The target is an SCP2 domain-containing protein: MSLENVKEQMTQMLGELEALNATVKFDCKEDGIIFLDATQEPAQLSEEDDFADCTIRISTKNLEKLIAGKLDPMLAYTMGKLKIKGSMGTALKLTNLLN

The starting binder is a nanobody: EVQLLESGGGLVQPGGSLRLSCAASGFISKYSALSWVRQAPGKGPEWVSGISMLNGSIYYADSVQGRFTISRDNSKNTLYLQMNSLRAEDTAVYYCARYEFDPEREGNYGPTISSRGQGTLVTVSS

This is the structural model for those sequences.
């Protein structure tokens, strides 16, 4: 249920996220996967568990805060609330776009 | 290379205050976070507070919220931790730590401390 709310919020942001020009997989653990393919115009969201340039492991609650601007991605990383595998440059670009 | 040096630790009574300093030498990227991490005897490290170099955002662990204040003086390249209303459970070695998003590195799911000082001991007497 709350993962669907996060997906709806991200859908409203797809225009901004196209500038990422990369793929990002949000691994929300037992809640499931949000896969962002920002290599296409328009950018697309799916639930496929595919390879991505950057995988971000994060709880659904913290992802919602991140998108809402209520959680600083750099501090979330230092606190262990956000874990990154793959391209750190993609993660950095994403944080700039979510602002 | 960034070097960090903590100071200001000491012995204080419960309810007292201390101010810790962390002097940094070298370049600190705006894609960094500076944090205080503490380690009590026989326990693992505990993240205490941090400040983002990009936008100045500040966060605290629940255990210290409302009692500790992190701040930074850019002109002196120094990070501070003002600790008020100290309790016995705050007894620990306090470390200043730097975390960095390096856009040219691959992540591996764990936060990695890029730099850490030697620590400064805070003892809250019982």
């Amino acid at each position: 249920m709350s993962l669907e709310n996060v997906k709806e919020q991200m859908t409203q942001m797809l225009g901004e996220l196209e500038a990422l020009n990369a793929t990002v997989k949000f691994d929300c653990k037992e809640d499931g996967i949000i896969f962002l393919d920002a290599t296409q115009e328009p950018a697309q969201l799916s639930e496929e568990d595919d390879f991505a340039d950057c995988t971000i492991r994060i709880s659904t609650k913290n992802l919602e805060k991140l998108i809402a601007g209520k959680l600083d991605p750099m501090l979330a990383y230092t606190m262990g609330k956000l874990k990154i595998k793959g391209s750190m440059g993609t993660a950095l670009k994403l944080t700039n776009l979510l602002n | 290379e960034v070097q960090l040096l903590e100071s200001g630790g000491g012995l204080v009574q419960p309810g007292g205050s201390l101010r810790l300093s962390c002097a940094a030498s070298g370049f600190i990227s705006k894609y960094s976070a500076l944090s205080w991490v503490r380690q009590a005897p026989g326990k693992g490290p505990e993240w205490v507070s941090g400040i983002s170099m990009l936008n100045g955002s500040i966060y605290y662990a629940d255990s210290v919220q409302g009692r500790f204040t992190i701040s930074r003086d850019n002109s002196k390249n120094t990070l501070y931790l003002q600790m008020n209303s100290l309790r016995a459970e705050d007894t620990a070695v306090y470390y200043c730590a730097r975390y960095e998003f390096d856009p040219e590195r691959e992540g591996n799911y764990g936060p990695t401390i890029s730099s850490r000082g030697q620590g400064t001991l805070v003892t809250v007497s019982s």

The site combines target helices carrying Met74, Leu75, Tyr77, Thr78, Met88 and Leu92 with a strand running from Lys83 to Lys85. The nanobody's CDR2 loop lies near target Asp72 and Leu75, while CDR3 covers helical surface and follows the strand. Numbering is sequential along each chain. Every structure and binding outcome here is a computed prediction, not a measurement. Each step mutates the parent sequence, the best design so far.

## Step 1: Tyr99His and Tyr109Glu

Claim: Tyr99His with Tyr109Glu, both in CDR3, makes a better binder. Agree or disagree?

Result: Disagree; predicted binding is worse. In the parent, Tyr99 rests on target Thr78, while Tyr109 lies against target Thr55, Arg57 and Lys83 to Lys85, sharing a backbone hydrogen bond with Ile84. The variant cannot be placed reliably, so lost aromatic packing is only a possible cause.

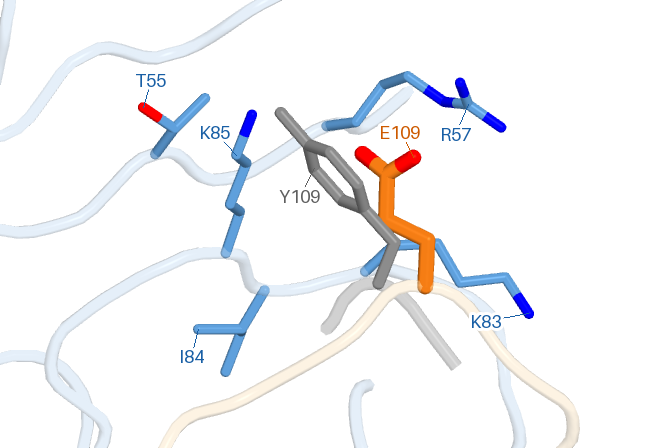
Tyr109Glu, old side chain gray and new orange, with target Thr55, Arg57 and Lys83 to Lys85 in blue. These views use one predicted model apiece and draw its polar contacts as dashes; the text follows the consensus of the predictions, so the two can differ.

## Step 2: Leu54Ile

How would you characterise the impact of Leu54Ile, in CDR2, on the bound state?

Result: The modelled bound state is essentially unaltered. Neither isomer keeps a consistent contact with the target, which may be why moving the branch matters little. Leu54 stays.

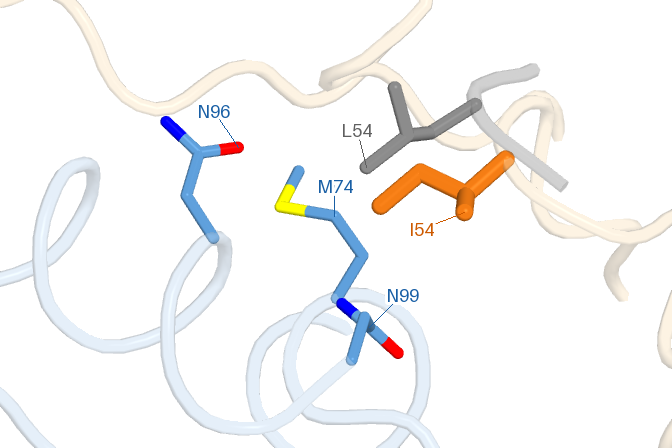
Leu54Ile with target Met74, Asn96 and Asn99.

## Step 3: Ile58Leu and Tyr109Val

Is the nanobody a worse binder after Ile58Leu in CDR2 and Tyr109Val in CDR3?

Result: Yes, it is predicted to bind worse. Ile58 only grazes target Leu75, whereas Tyr109 covers the target's strands. Valine may be too small for that job, but with two mutations and no dependable model of the complex, this remains an inference.

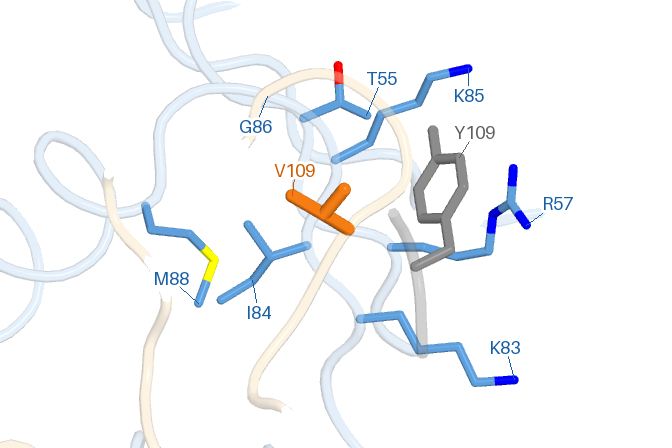
Tyr109Val, overlaid on the parent's pose, with target Thr55, Arg57 and Lys83 to Gly86.

## Step 4: Ser57Tyr

Does Ser57Tyr, in CDR2, leave binding better or worse?

Result: Neither; predicted binding is about equal. Serine and tyrosine both sit against target Asp72, and the ring finds no additional partner. Ser57 stays.

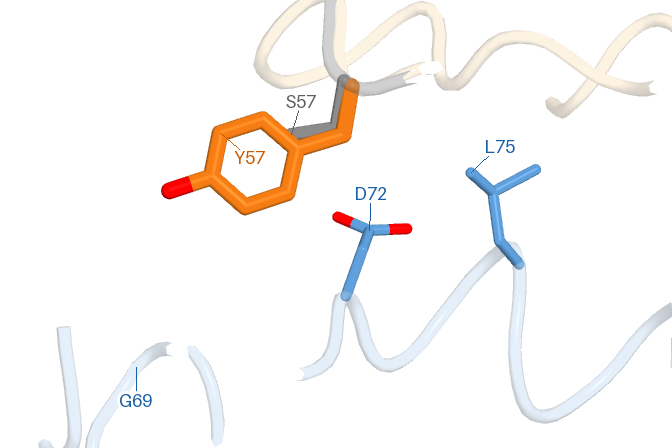
Ser57Tyr with target Gly69, Asp72 and Leu75.

## Step 5: Ile51Val

Imagine the parent sequence with only Ile51Val, in CDR2. How would its affinity compare?

Result: Predicted affinity is roughly unchanged. Both residues merely brush target Leu75, so losing one carbon probably takes little from the interface. Ile51 stays.

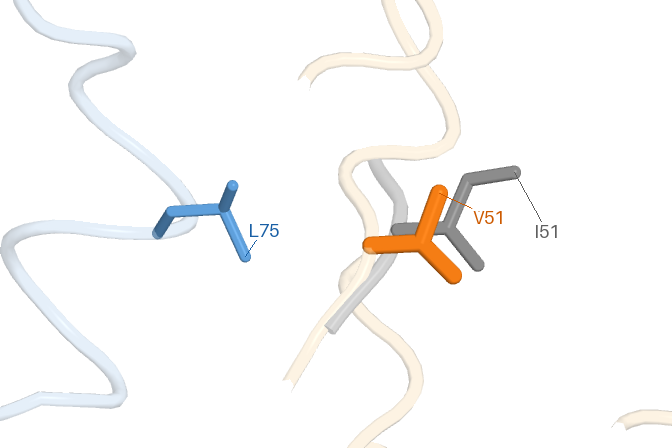
Ile51Val with target Leu75.

## Step 6: Asp102Phe and Tyr109Leu

Could you say whether the binder attaches better after Asp102Phe and Tyr109Leu in CDR3?

Result: No, it is expected to attach less well. Asp102 hardly reaches target Met88 in the parent, and the variant's placement is too uncertain to assign contacts. All three variants lacking a ring at binder position 109 fare worse, suggesting that the target's strands favor an aromatic, although each carries a second mutation.

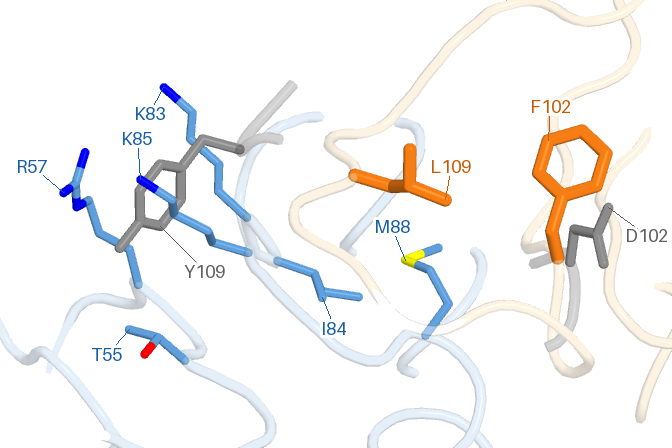
Tyr109Leu and Asp102Phe, overlaid on the parent's pose, with target Thr55, Arg57, Lys83 to Lys85 and Met88.

## Step 7: Gly107Val and Tyr109Trp

Claim: Gly107Val with Tyr109Trp, in CDR3, improves on the parent sequence. Agree or disagree?

Result: Agree; predicted binding is better. Val107 keeps glycine's backbone hydrogen bond to target Gly86 and adds hydrophobic contact with target Ile84 and Met88. Trp109 retains tyrosine's partners and backbone bond, using a broader ring. Target Ile84 loses its contact with binder Phe101 and its backbone bond to binder Asn108. Fuller packing plausibly outweighs these losses, though neither mutation can be credited alone. Both are carried forward.

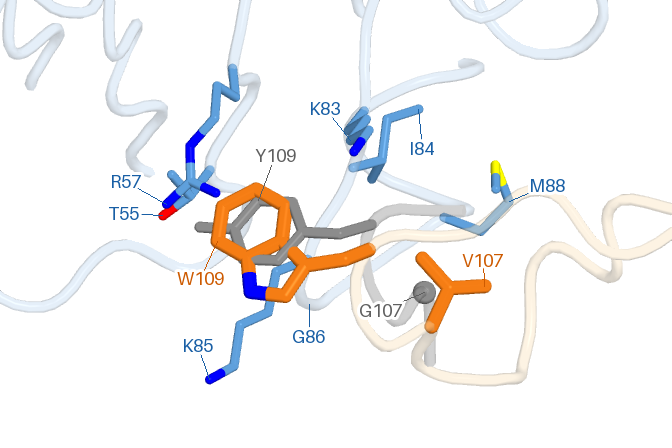
Tyr109Trp and Gly107Val with target Thr55, Arg57, Lys83 to Gly86 and Met88.

## Step 8: Asn108Asp

What does Asn108Asp, in CDR3, do to the bound state?

Result: Its computed stability is about the same. Asn108 skims target Ile84 and Lys85, while aspartate forms a salt bridge with Lys85. The cost of drawing charges out of water may cancel their attraction. Asn108 stays.

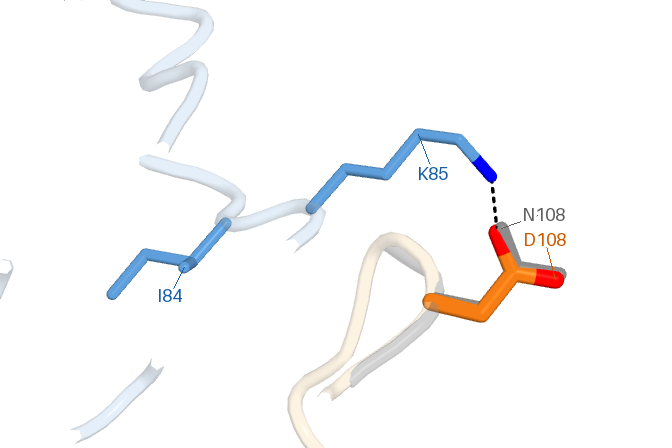
Asn108Asp with target Ile84 and Lys85.

## Step 9: Asp102Gly and Pro103Ala

Is binding worse after Asp102Gly and Pro103Ala in CDR3?

Result: Yes, it is predicted to be worse. Pro103 rests on target Leu92 and shares a backbone hydrogen bond with target Gly89, while Asp102 grazes target Met88. Neither replacement holds a lasting contact, and both may loosen the loop. The pair is dropped.

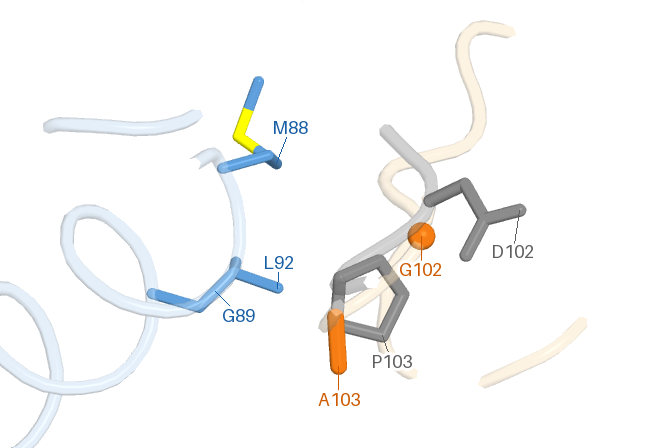
Pro103Ala and Asp102Gly with target Met88, Gly89 and Leu92.

## Step 10: Phe101Val

Does Phe101Val, in CDR3, leave the nanobody binding better or worse?

Result: Worse, by prediction. Phe101 nestles among target Met74, Met88 and Leu92. Valine reaches all of these and Tyr77 too, so the list of partners does not explain the decline. A smaller side chain may fill this hydrophobic patch less completely. Phe101 stays.

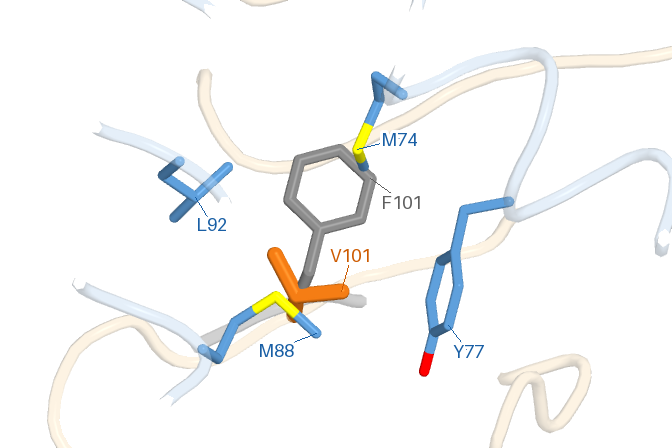
Phe101Val with target Met74, Tyr77, Met88 and Leu92.

## Step 11: Tyr99Gln

Suppose the only mutation is Tyr99Gln, in CDR3. How would affinity compare?

Result: Predicted affinity is lower than the parent's. Both residues meet target Thr78, so no lost partner accounts for it. A rigid ring may offer a better packing surface than a flexible amide. Tyr99 stays.

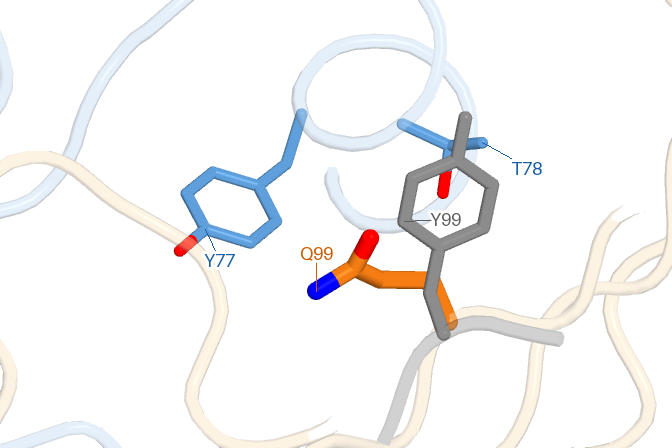
Tyr99Gln with target Tyr77 and Thr78.

## Step 12: Asn55Arg and Tyr59Phe

Would you say the binder attaches better after Asn55Arg and Tyr59Phe in CDR2?

Result: No, modelled attachment is about as before. Position 55 trades a hydrogen bond to target Asp72 for one to the target's Thr95 backbone, plus contact with its Asn99. Phe59 keeps target Leu75 but loses Leu71. Meanwhile binder Trp47 and Ser57 gain hydrogen bonds to target Thr78 and Asp72, respectively. Gains and losses seem to balance, and the parent sequence stands.

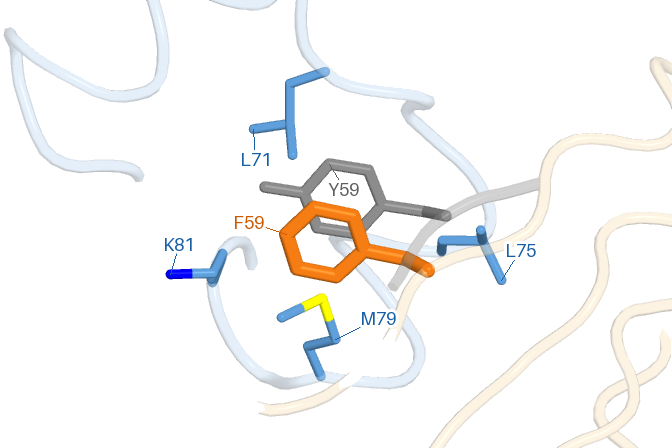
Tyr59Phe with target Leu71, Leu75, Met79 and Lys81.

## Step 13: Gly50Tyr and Ser57Met

Claim: Gly50Tyr with Ser57Met, in CDR2, gives a better binder. Agree or disagree?

Result: Disagree; predicted binding is far worse. Gly50 scarcely meets target Leu75, whereas tyrosine presses against Met74, Leu75 and Thr78 on that helix. Met57 has less contact than serine with target Asp72, and binder Tyr59 loses target Leu71. Since position 57 tolerates tyrosine in step 4, crowding at 50 is the likelier cause, though unproven. Both are dropped.

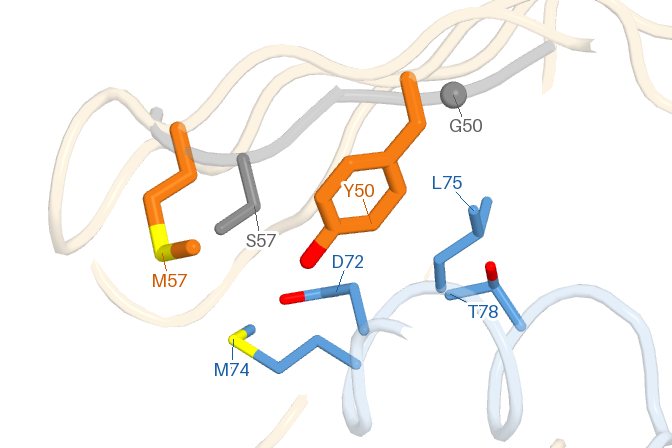
Gly50Tyr and Ser57Met with target Asp72, Met74, Leu75 and Thr78.

## Step 14: Arg105Ala and Glu106Gln

How would you describe the effect of Arg105Ala and Glu106Gln, in CDR3, on the bound state?

Result: The modelled bound state is greatly stabilised. Position 105 keeps its backbone hydrogen bond with target Met88, and 106 still lies against target Gly86, so the contacts leave the gain unexplained. Removing two charges may make this stretch easier to settle against the target. Both mutations enter the parent sequence, their separate contributions unknown.

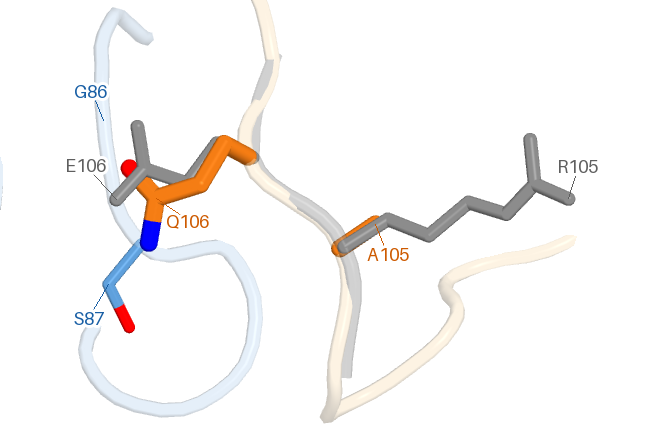
Arg105Ala and Glu106Gln with target Gly86 and Ser87.

## Step 15: Val107Gly and Trp109Tyr

Is the binder worse after Val107Gly and Trp109Tyr restore two original CDR3 residues?

Result: Yes, predicted binding is far worse. Glycine keeps the backbone bond to target Gly86 but gives up valine's packing on target Ile84 and Met88. Tyrosine keeps tryptophan's partners. Binder Phe101 and Asn108 regain target Ile84, while Phe101 loses target Thr78 and Pro103 loses target Leu92. This supports step 7 without separating the pair, and Val107 and Trp109 stay.

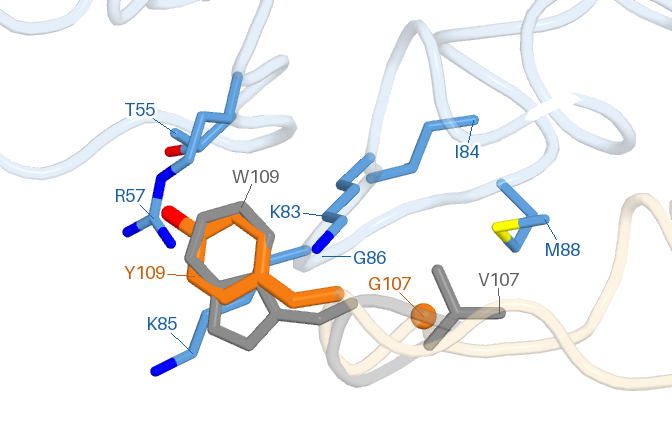
Trp109Tyr and Val107Gly with target Thr55, Arg57, Lys83 to Gly86 and Met88.

## Step 16: Gln106Met

Better or worse: where does Gln106Met, in CDR3, leave binding?

Result: Worse, as computed. Methionine keeps glutamine's contact with target Gly86 and adds Ser87. This target loop offers mostly backbone and a hydroxyl, which may suit a neutral amide better than a hydrophobic side chain. Gln106 stays.

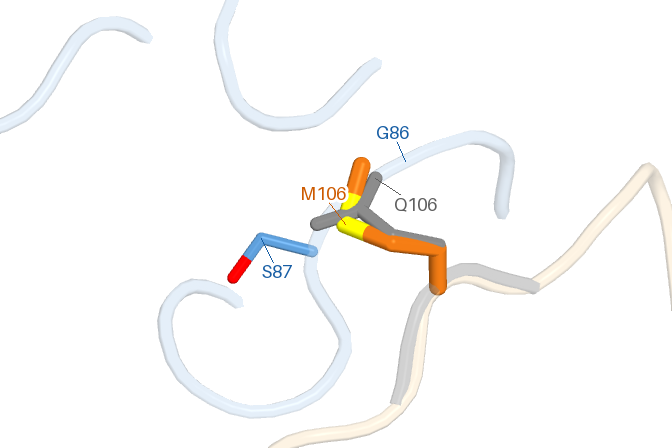
Gln106Met with target Gly86 and Ser87.

## Step 17: Ser52Val and Ile58Trp

Picture the parent sequence with Ser52Val and Ile58Trp in CDR2. How would its affinity compare?

Result: Expected affinity is lower. Val52 adds target Met74 to serine's contact with Leu75, which Trp58, like isoleucine, only brushes. CDR3 also gains contacts with the target's strand, so the contacts do not explain the decline. Added bulk may strain CDR2. Neither mutation is kept.

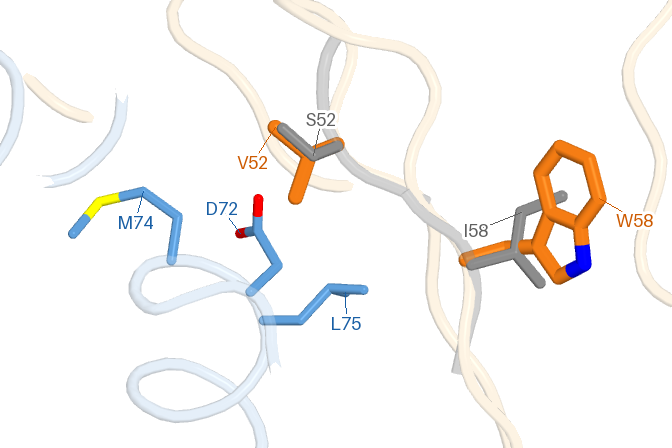
Ser52Val and Ile58Trp with target Asp72, Met74 and Leu75.

## Step 18: Gly110Glu

Can you say whether the binder attaches better after Gly110Glu in CDR3?

Result: Yes, it is predicted to attach better. Glycine lies just within reach of target Tyr77, Lys83 and Ile84. Glutamate packs along Lys83, forms a salt bridge with it, and hydrogen-bonds through its own backbone to Tyr77. Binder Asn108 also gains a hydrogen bond to target Lys85. This extra support may distinguish the charge pair from that in step 8. Glu110 is carried forward.

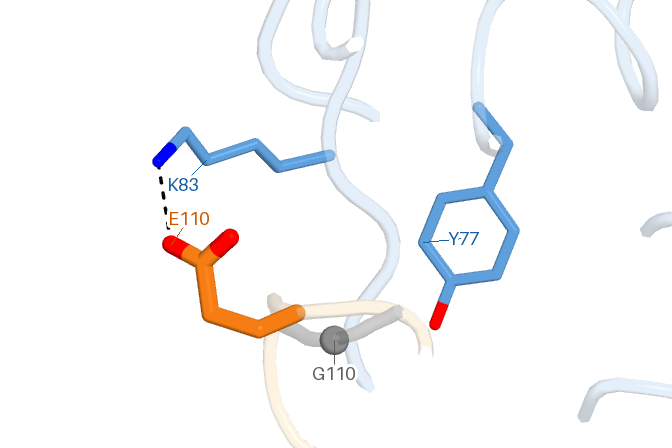
Gly110Glu with target Tyr77 and Lys83.

## Step 19: Gly50Met and Val107His

Claim: Gly50Met in CDR2 with Val107His in CDR3 improves binding. Agree or disagree?

Result: Disagree; predicted binding is far worse. Where glycine grazes target Leu75, Met50 pushes against Leu75, Thr78 and Met79. His107 keeps target Gly86 and Met88 but exchanges Ile84 for packing and a hydrogen bond with Tyr77. Binder Tyr59 loses target Leu71, and Phe101 and Pro103 both lose target Leu92. Bulk at 50 may again displace the binder, though histidine could share the blame. Both are dropped.

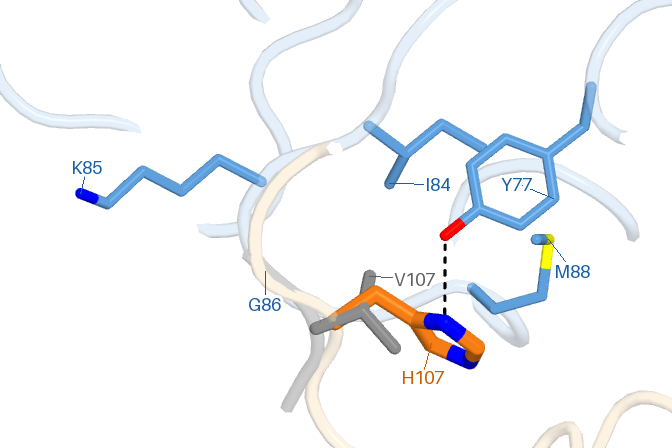
Val107His with target Tyr77, Ile84, Lys85, Gly86 and Met88.

## What the target wants

The best design comes from step 18 and is predicted to bind far better than the start, with a confidently modelled interface. It carries Arg105Ala, Glu106Gln, Gly107Val, Tyr109Trp and Gly110Glu.

Its sequence is: EVQLLESGGGLVQPGGSLRLSCAASGFISKYSALSWVRQAPGKGPEWVSGISMLNGSIYYADSVQGRFTISRDNSKNTLYLQMNSLRAEDTAVYYCARYEFDPEAQVNWEPTISSRGQGTLVTVSS

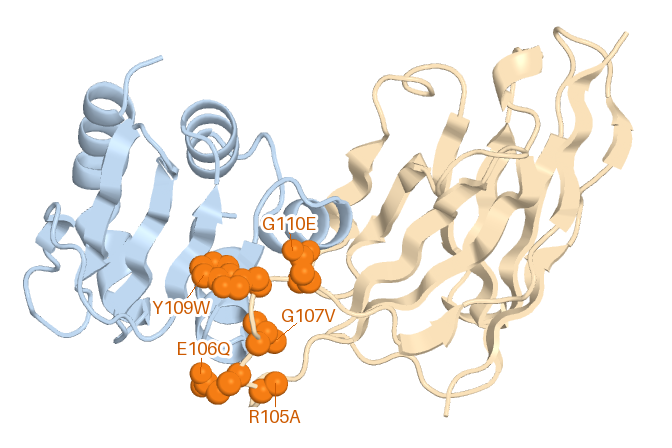
The final complex, target pale blue and binder pale orange, with side chains that differ from the start as orange spheres.

The predictions favor a CDR3 whose backbone bonds to target Ile84, Gly86, Met88 and Gly89. Along it, they favor Trp109 across the target's strands paired with compact, hydrophobic Val107, the uncharged pair Ala105 and Gln106, and acidic Glu110 beside target Lys83. Against the target's helices, they favor aromatic Tyr99 and Phe101, and keeping Pro103 together with Asp102.

CDR2 supplies contacts around target Asp72 and Leu75 and tolerates several substitutions without predicted gain. The predictions disfavor replacing the rings at binder positions 99 and 101, or placing methionine at 106. On the evidence of paired mutations, they also disfavor a nonaromatic residue at 109, enlarging 52 and 58 together, and especially bulk at Gly50, even when it adds contacts.